The exposed strand of a protein asks a binder to solve two problems at once. Its backbone can hydrogen-bond, so a neighbouring chain must line up with it, while its side chains alternate between greasy and polar, so no single kind of surface suits them all. The strand treated here added an arginine at one end and a nearby helix carrying a glutamate and asparagines. The target was a transposase IS111A/IS1328/IS1533 N-terminal domain-containing protein from a Nitrososphaeria archaeon, and the binder was a nanobody. Whether a substitution strengthened, weakened or preserved binding was judged by computation, as were the structures; nothing was measured.

Target sequence: MSRAVYVDTSRTSINGKRRKKPHVVYDGERIFQINKLTKLKSVNEVFIYTLFPEIYEEVLELLKRNIRIYLVRNTRILKKLRLENNMKKSDENDAVILSKISRDGSRLLTIQEVEKKDVAKKIVNLLLR

Starting binder, the first template: QVQLQESGGGLVQAGGSLRLSCAASRSLSSKYNLNWYRQPPGMQRELVATILSSGNILYADSVKGRFTISRDRARNTVYLQMNSLKPEDTGVYYCNAQHSSLDADSNDDYWGQGTQVTVSS

Co-folded model of the target and the binder:
């Protein structure tokens, strides 16, 4: 029915080249790795704490599929929650910690705002050629 | 193909301890998460503890500080040490080996048959 996942997102690379650090996904039951967010199946809601420029296109594709994407309002809470839960810093722990943030602690991303960011990124990339 | 077999379940009084074992029929690669799930009576199965393919260990909030997951690579065995047991820990406990990546072409998600744990008050 309704399925939410919590994702510690990763850049594809520092210079746009793909690296061996995939996104880490927690679905409330299991922890997975995926190379692209577009590989998520049967998901209605995605919670993230970082919206990297490298993932704007992946995020846009999910938004166009009518998947709701929530961005954490205050990332400082992650450190606090890790300490409260006796967790070390790791991609896996951060994905689980996302599931402990109340919905009031996140905001819904819109297609329009991410499209603007993606266009701005592409313009900057062209100017720096 | 891998077969998983749990053992060590039983009846125990609240406050007691049990150690569950999960023997694998052959070695599993480091690409697998090793999990313990439980299914309380009349409820959905829930994750209890995991050793992730990265080596990181996670516990459900309800068992933190009381349960310890570990593995013996030489014996292809995963353990769950359960201390300070409570009646709400009652259920069927399942061992599971799950490929850590959704990008893999494998449907190598292996489950044991389960072992009953009953904690009396």
């Amino acid at each position: 029915m309704s399925r939410a996942v919590y994702v510690d997102t990763s850049r594809t690379s520092i210079n746009g080249k793909r690296r061996k650090k995939p996104h880490v996904v927690y679905d409330g039951e299991r922890i997975f790795q995926i190379n692209k967010l577009t590989k998520l199946k049967s998901v209605n809601e995605v919670f993230i704490y970082t919206l990297f420029p490298e993932i704007y296109e992946e995020v846009l594709e999910l938004l166009k599929r009518n998947i709701r994407i929530y961005l954490v309002r205050n990332t400082r809470i992650l450190k606090k929650l890790r300490l409260e839960n006796n967790m070390k810093k790791s991609d896996e722990n951060d994905a689980v910690i996302l599931s402990k943030i109340s919905r009031d602690g996140s905001r819904l991303l819109t297609i329009q705002e991410v499209e603007k960011k993606d266009v701005a990124k592409k313009i900057v990339n062209l100017l720096l050629r | 193909q891998v077969q998983l077999q749990e053992s060590g379940g039983g009846l125990v009084q609240a406050g007691g301890s049990l150690r569950l074992s999960c023997a694998a029929s052959r070695s599993l690669s480091s690409k697998y998460n090793l999990n313990w799930y439980r299914q309380p009576p009349g409820m959905q199965r829930e994750l209890v503890a995991t050793i992730l393919s990265s080596g990181n260990i996670l516990y459900a909030d309800s068992v933190k500080g009381r349960f310890t997951i570990s593995r013996d690579r030489a014996r292809n065995t995963v353990y769950l040490q359960m201390n300070s047991l409570k009646p709400e820990d009652t259920g069927v406990y399942y061992c599971n080996a799950q490929h850590s990546s959704l990008d893999a072409d494998s449907n190598d998600d292996y489950w044991g048959q389960g072992t009953q744990v009953t904690v009396s008050s």

Residues were numbered sequentially along each chain, not by an antibody scheme. In the modelled starting complex, the third loop (CDR3) of the binder lay along target residues Ile31 to Asn35. The backbones of binder Ser100 and Leu102 hydrogen-bonded to the backbone of target Gln33, and Leu102 also rested against target Phe32 and Ile34. Binder Asp109 formed a salt bridge with target Arg30. From the first loop (CDR1), the side chain of binder Asn33 reached the backbone of target Ile31. The second loop (CDR2) faced the helix, where binder Asn56 hydrogen-bonded to target Ser90 and Asn93.

It was histidine in place of Asn56, alanine in place of Ser100 and glutamate in place of Ser101 whose consequences came first: binding was predicted to worsen, and the template stayed. Asn56 had bonded to the helix, Ser100 had paired with Gln33 through its backbone, and Ser101 had only grazed Gln33. The variant's placement was too uncertain to read new contacts, so the blame could not be divided.

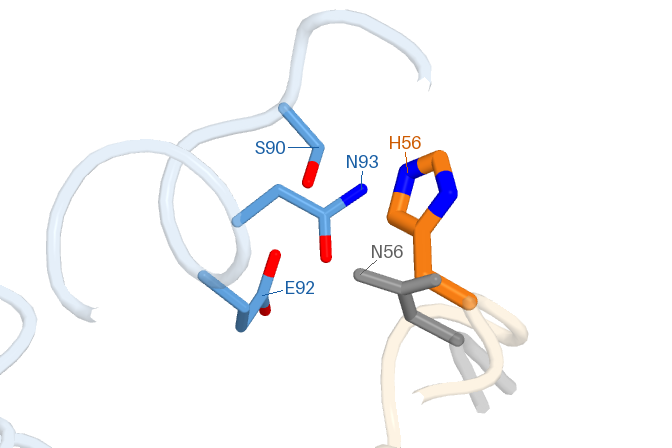
Histidine in place of Asn56 (old side chain gray, new one orange), with target Ser90, Glu92 and Asn93 in blue. These views use one predicted model apiece and draw its polar contacts as dashes; the text goes by what most predictions agree on, which may be fewer bonds.

What alanine in place of Asn56 did to binding, relative to the template, was to reduce it, by prediction; the template was kept. Asn56 had hydrogen-bonded to target Ser90 and Asn93. Alanine's side chain cannot hydrogen-bond, and that loss probably counted, although the variant's own pose was not reliable enough to confirm it.

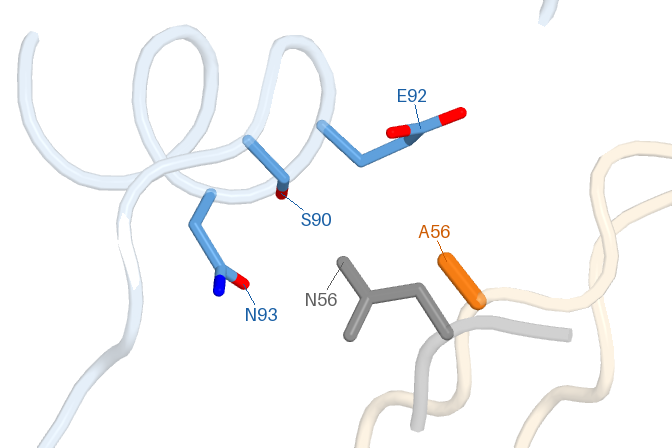
Alanine in place of Asn56, near target Ser90, Glu92 and Asn93.

Introduced together, valine in place of Leu58, tryptophan in place of Ser100 and phenylalanine in place of Asp103 gave a predicted affinity that was compromised, and the template was unchanged. Leu58 had touched target Ile31, Ser100 had paired with Gln33, and Asp103 had hydrogen-bonded to target Asn35 while lying against Ile34. Phenylalanine could not have kept the hydrogen bond made by the aspartate side chain, a plausible part of the loss, but no trustworthy pose showed what replaced it.

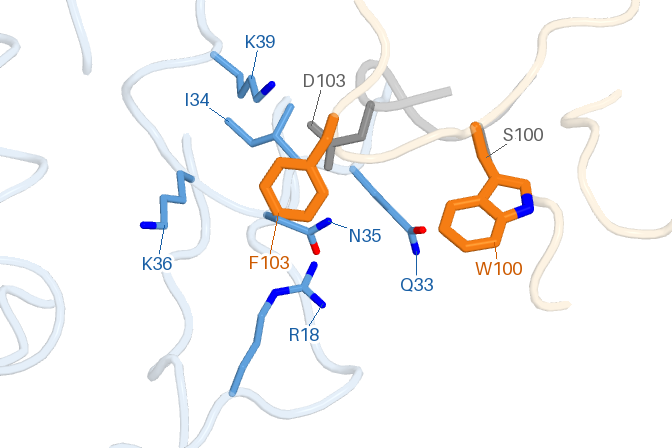
Phenylalanine in place of Asp103 and tryptophan in place of Ser100, laid onto the earlier design's pose, with target Arg18, Gln33, Ile34, Asn35, Lys36 and Lys39.

The next variant carried valine in place of Asn56 and nothing else. Its predicted binding was worse, so the template again stood. Like alanine, valine has no side-chain group to replace the hydrogen bonds to target Ser90 and Asn93, which may explain the result. Its extra bulk did not rescue it, and its modelled contacts were too doubtful to interpret.

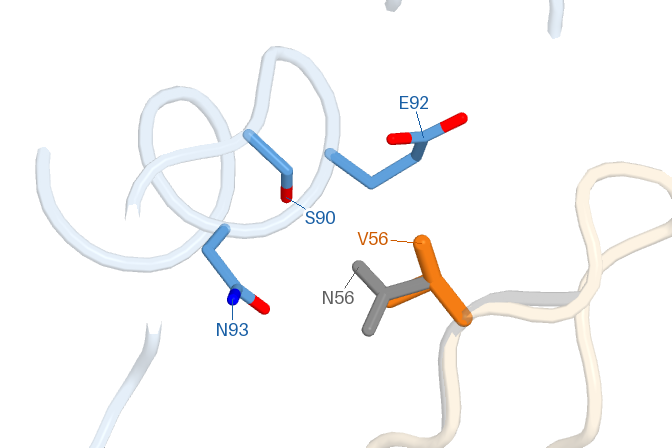
Valine in place of Asn56, laid onto the earlier design's pose, near target Ser90, Glu92 and Asn93.

What valine in place of Asn56, tyrosine in place of Gln98 and valine in place of Leu102 did together was to improve predicted binding, and this variant became the new template. Val56 now lay against target Glu92. Tyr98 kept the hydrogen bond to the backbone of target Ile31 and the contact with Arg30, and added one with Phe32. Val102 retained the contacts of the leucine. Since valine at 56 had fared worse alone, the gain needed one or both of the CDR3 substitutions; the larger aromatic surface of Tyr98 is a likely contributor, not a proven one.

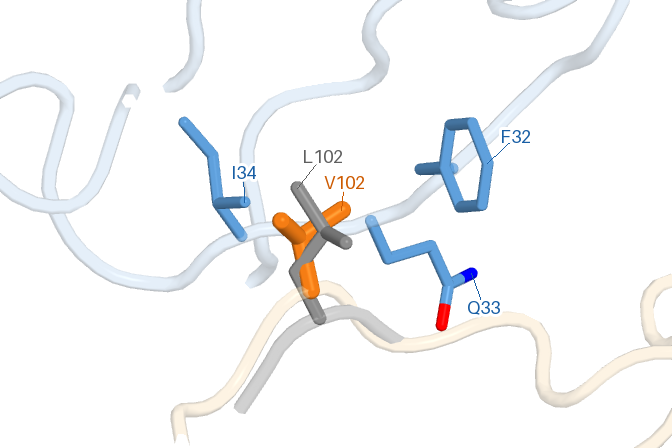
Valine in place of Leu102, near target Phe32, Gln33 and Ile34.

Introduced into this template, isoleucine in place of Leu52, arginine in place of Ser53 and glutamine in place of Ser100 gave a predicted affinity that was conserved, and the template was not replaced. Ile52 kept the leucine's contacts with target Ile31 and Glu92, as expected of a side chain equal in size and greasiness. Arg53 did little more than Ser53 had. Gln100 exchanged the backbone pairing with Gln33 for contact with Phe32, and Tyr98 lost its hydrogen bond. Why those losses cost nothing overall, the contacts do not say.

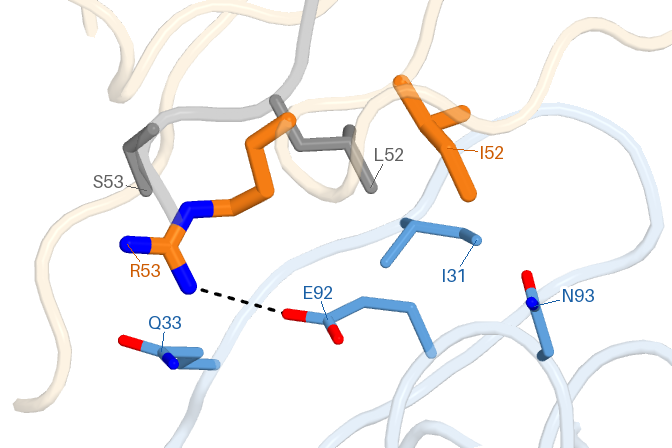
Isoleucine in place of Leu52 and arginine in place of Ser53, near target Ile31, Gln33, Glu92 and Asn93.

It was phenylalanine in place of Ser101 that was examined next, alone, and binding was predicted to improve; the variant became the template. Ser101 had scarcely met target Gln33. Phe101 lay against both Pro22 and Gln33, and the side chain of neighbouring Ser100 gained a hydrogen bond to Gln33. The larger nonpolar surface probably helped.

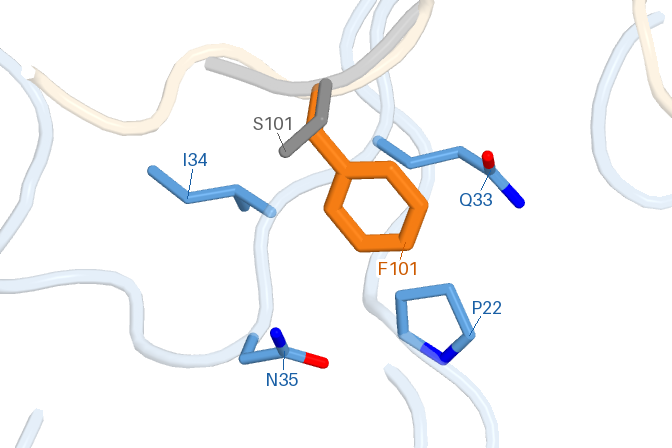
Phenylalanine in place of Ser101, near target Pro22, Gln33, Ile34 and Asn35.

What isoleucine in place of Val56, phenylalanine in place of Tyr98 and lysine in place of Ser100 did was to reduce predicted binding by a large margin, leaving the template as it was. Ile56 touched target Asn93 instead of Glu92. Phe98 still met Arg30 but, having no hydroxyl, lost the hydrogen bond to the backbone of Ile31, a probable share of the damage. Lys100 kept the backbone pairing with Gln33 but not the side-chain bond. The three effects were not separated.

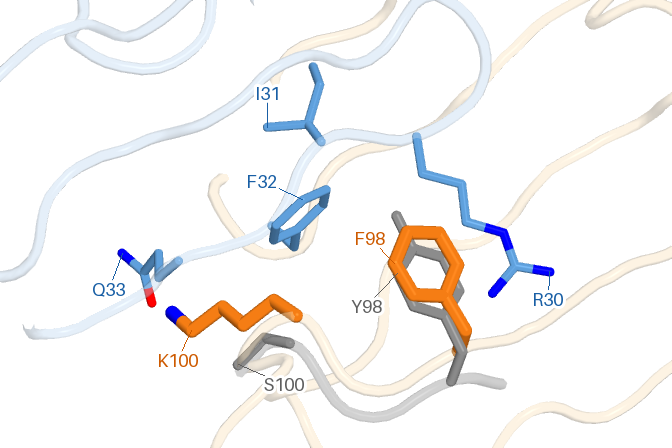
Phenylalanine in place of Tyr98 and lysine in place of Ser100, near target Arg30, Ile31, Phe32 and Gln33.

Introduced alone, histidine in place of Tyr98 gave a predicted affinity that was badly compromised, and the template held its place. Tyr98 had touched target Arg30 and Phe32 and bonded to the backbone of Ile31; His98 kept only the contact with Arg30. The smaller ring probably could not cover as much. New salt bridges from binder Arg45 and Asp61, to target Glu29 and Lys100, did not compensate.

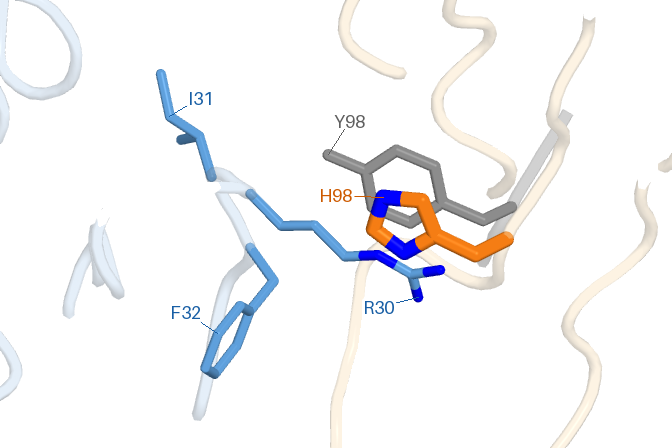
Histidine in place of Tyr98, near target Arg30, Ile31 and Phe32.

It was glycine in place of Asn33 with tyrosine in place of Asn96 whose consequences followed: binding was predicted to be far worse, and the template remained. Asn33 had held the backbone of target Ile31 through its side chain; glycine has none, and the contact vanished. Tyr96 kept the hydrogen bond to Arg30 and lay against it as well. The lost anchor at 33 is a reasonable suspect, but the pair was never split.

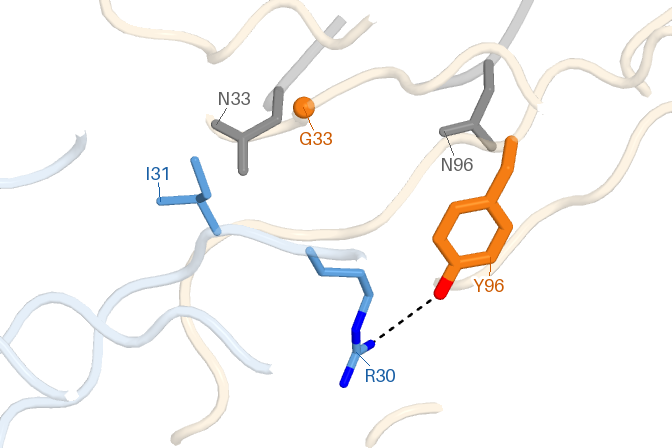
Tyrosine in place of Asn96 and glycine in place of Asn33, near target Arg30 and Ile31.

What glutamate in place of Tyr98 and alanine in place of Asp109 did to predicted binding was to reduce it severely, so the template was retained. The first removed an aromatic ring that had met Arg30 and Phe32; the second removed the charge that had formed a salt bridge with Arg30. Either loss could matter, and the uncertain pose did not show which did.

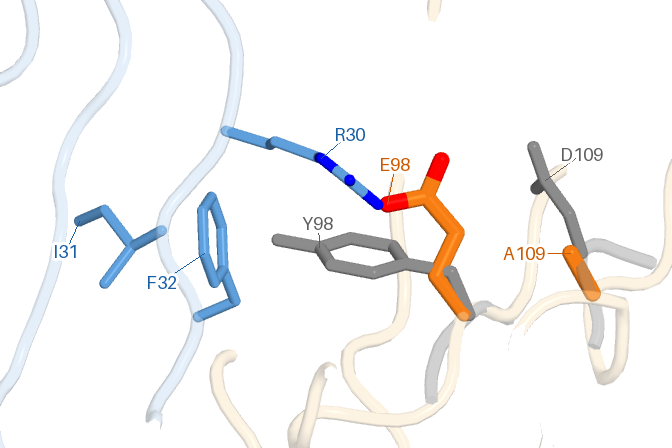
Glutamate in place of Tyr98 and alanine in place of Asp109, near target Arg30, Ile31 and Phe32.

Introduced on its own, glutamine in place of Asn96 gave a predicted affinity that was essentially unchanged, and the template was not updated. Asn96 had hydrogen-bonded to target Arg30, whereas Gln96 hardly met it. Binder Tyr37 gained contacts with target Glu29, while binder Ser54 lost its bond to Glu92. The hydrogen bond at 96 was apparently dispensable.

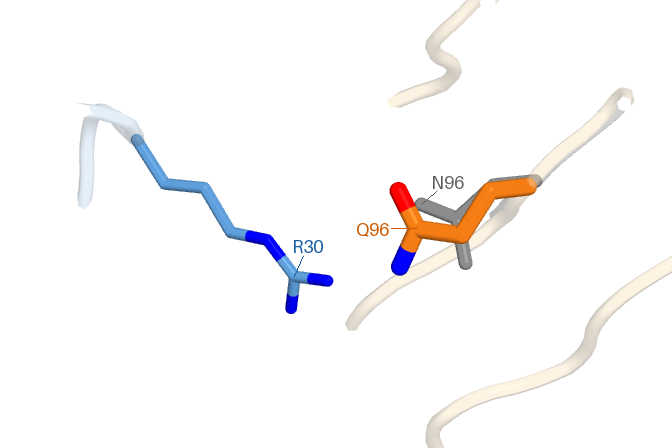
Glutamine in place of Asn96, near target Arg30.

It was aspartate in place of Ser106 that came next, and binding was predicted to hold, with no change of template. Neither the serine nor the aspartate had a steady contact with the target, which fits the neutral result.

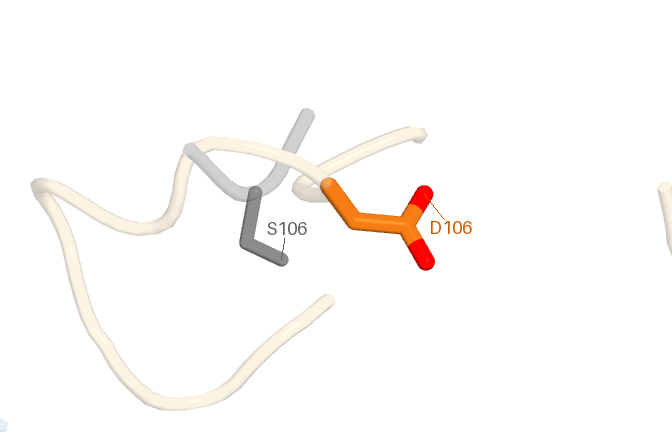
Aspartate in place of Ser106, with no target residue close enough to be drawn.

What glutamate in place of Asn96 did to predicted binding was essentially nothing, and the template stayed. The hydrogen bond to target Arg30 became a salt bridge, as opposite charges allow, yet no gain followed. Arg30 already had a salt bridge with binder Asp109, so a second acid may have added little.

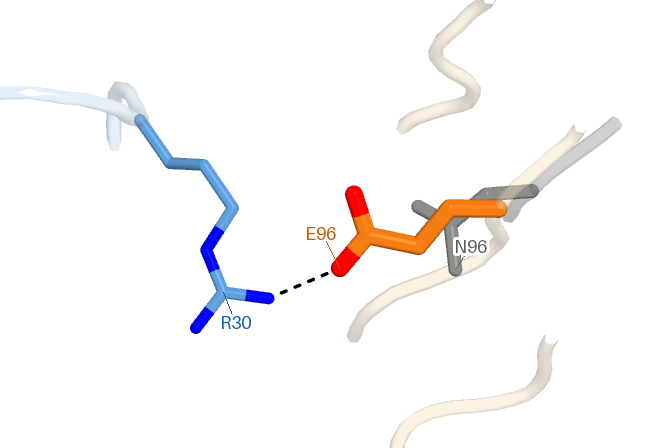
Glutamate in place of Asn96, near target Arg30.

Introduced alone, tyrosine in place of Asp109 gave a predicted affinity that was greatly reduced, and the template was kept. Tyr109 still hydrogen-bonded to target Arg30 and lay against it, but it lacked the negative charge needed for the salt bridge. That loss is the likeliest reason, though Tyr98 also lost its contact with Phe32.

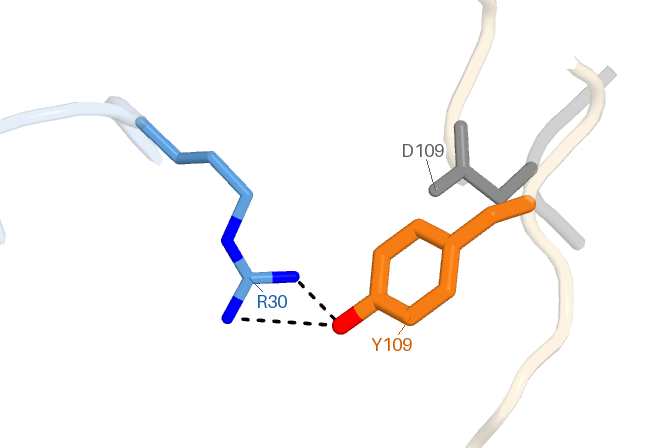
Tyrosine in place of Asp109, near target Arg30.

The following variant combined histidine in place of Leu52, phenylalanine in place of Tyr98 and glutamate in place of Ser100. Binding was predicted to be far worse, and the template did not change. Leu52 had touched target Ile31 and Glu92, and a more polar histidine probably suited the isoleucine less. With three substitutions and no dependable pose, the cause stayed open.

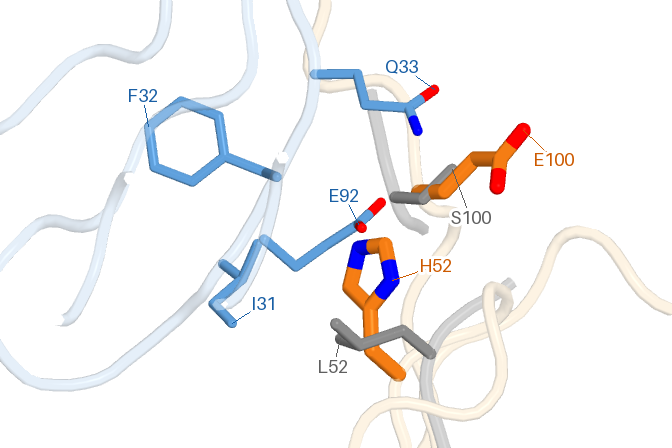
Histidine in place of Leu52 and glutamate in place of Ser100, near target Ile31, Phe32, Gln33 and Glu92.

It was asparagine in place of Lys31 with aspartate in place of Ser106 whose consequences were computed next: binding was predicted to improve, and the variant became the template. Neither position had a steady contact with the target before or after. Aspartate at 106 had been neutral alone, so the gain came from Asn31 or from the pairing. The contacts do not explain it.

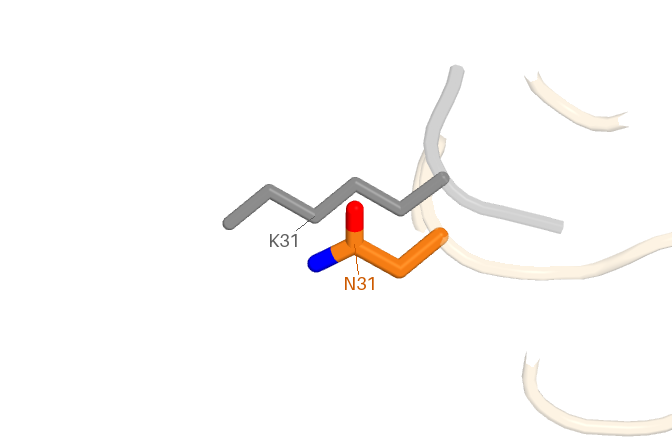
Asparagine in place of Lys31, with no target residue close enough to be drawn.

That variant was the overall best, predicted to bind far better than the starting binder, through an interface modelled with moderate confidence.

Best binder: QVQLQESGGGLVQAGGSLRLSCAASRSLSSNYNLNWYRQPPGMQRELVATILSSGVILYADSVKGRFTISRDRARNTVYLQMNSLKPEDTGVYYCNAYHSFVDADDNDDYWGQGTQVTVSS

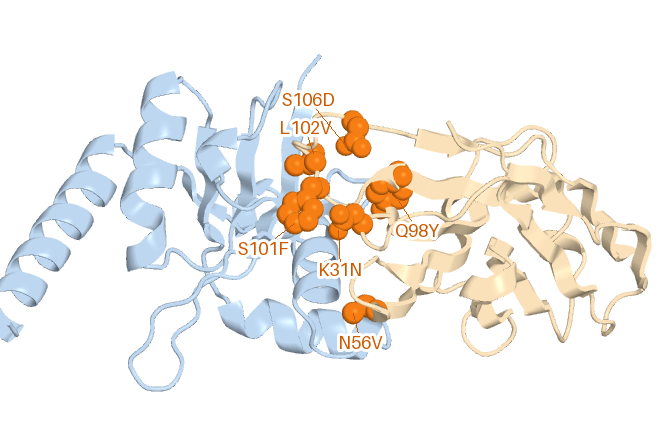
The whole final complex, target pale blue and binder pale orange, with side chains that differ from the start as orange spheres.

What, then, did this target want from a binder? The predictions favored a CDR3 that ran along the strand, with its backbone at 100 and 102 paired to target Gln33. Position 98 wanted tyrosine, large and aromatic but able to hydrogen-bond: histidine alone was far worse, and phenylalanine and glutamate failed in company. Position 109 wanted the negative charge of aspartate opposite target Arg30. Position 101 favored the greasy bulk of phenylalanine, and 102 accepted a small greasy side chain, valine.

Elsewhere the advice is softer. Asparagine at 33 and a greasy residue at 52 looked worth keeping, though their poor replacements were tested only in combination. Valine at 56 was acceptable only alongside the new CDR3 residues. Position 96 tolerated glutamine and glutamate, so it offered little to gain. At 100, lysine and glutamate appeared only in variants that fared far worse, which argues for caution rather than a rule. Above all, the predictions warned against giving up the aromatic ring at 98 or the acid at 109.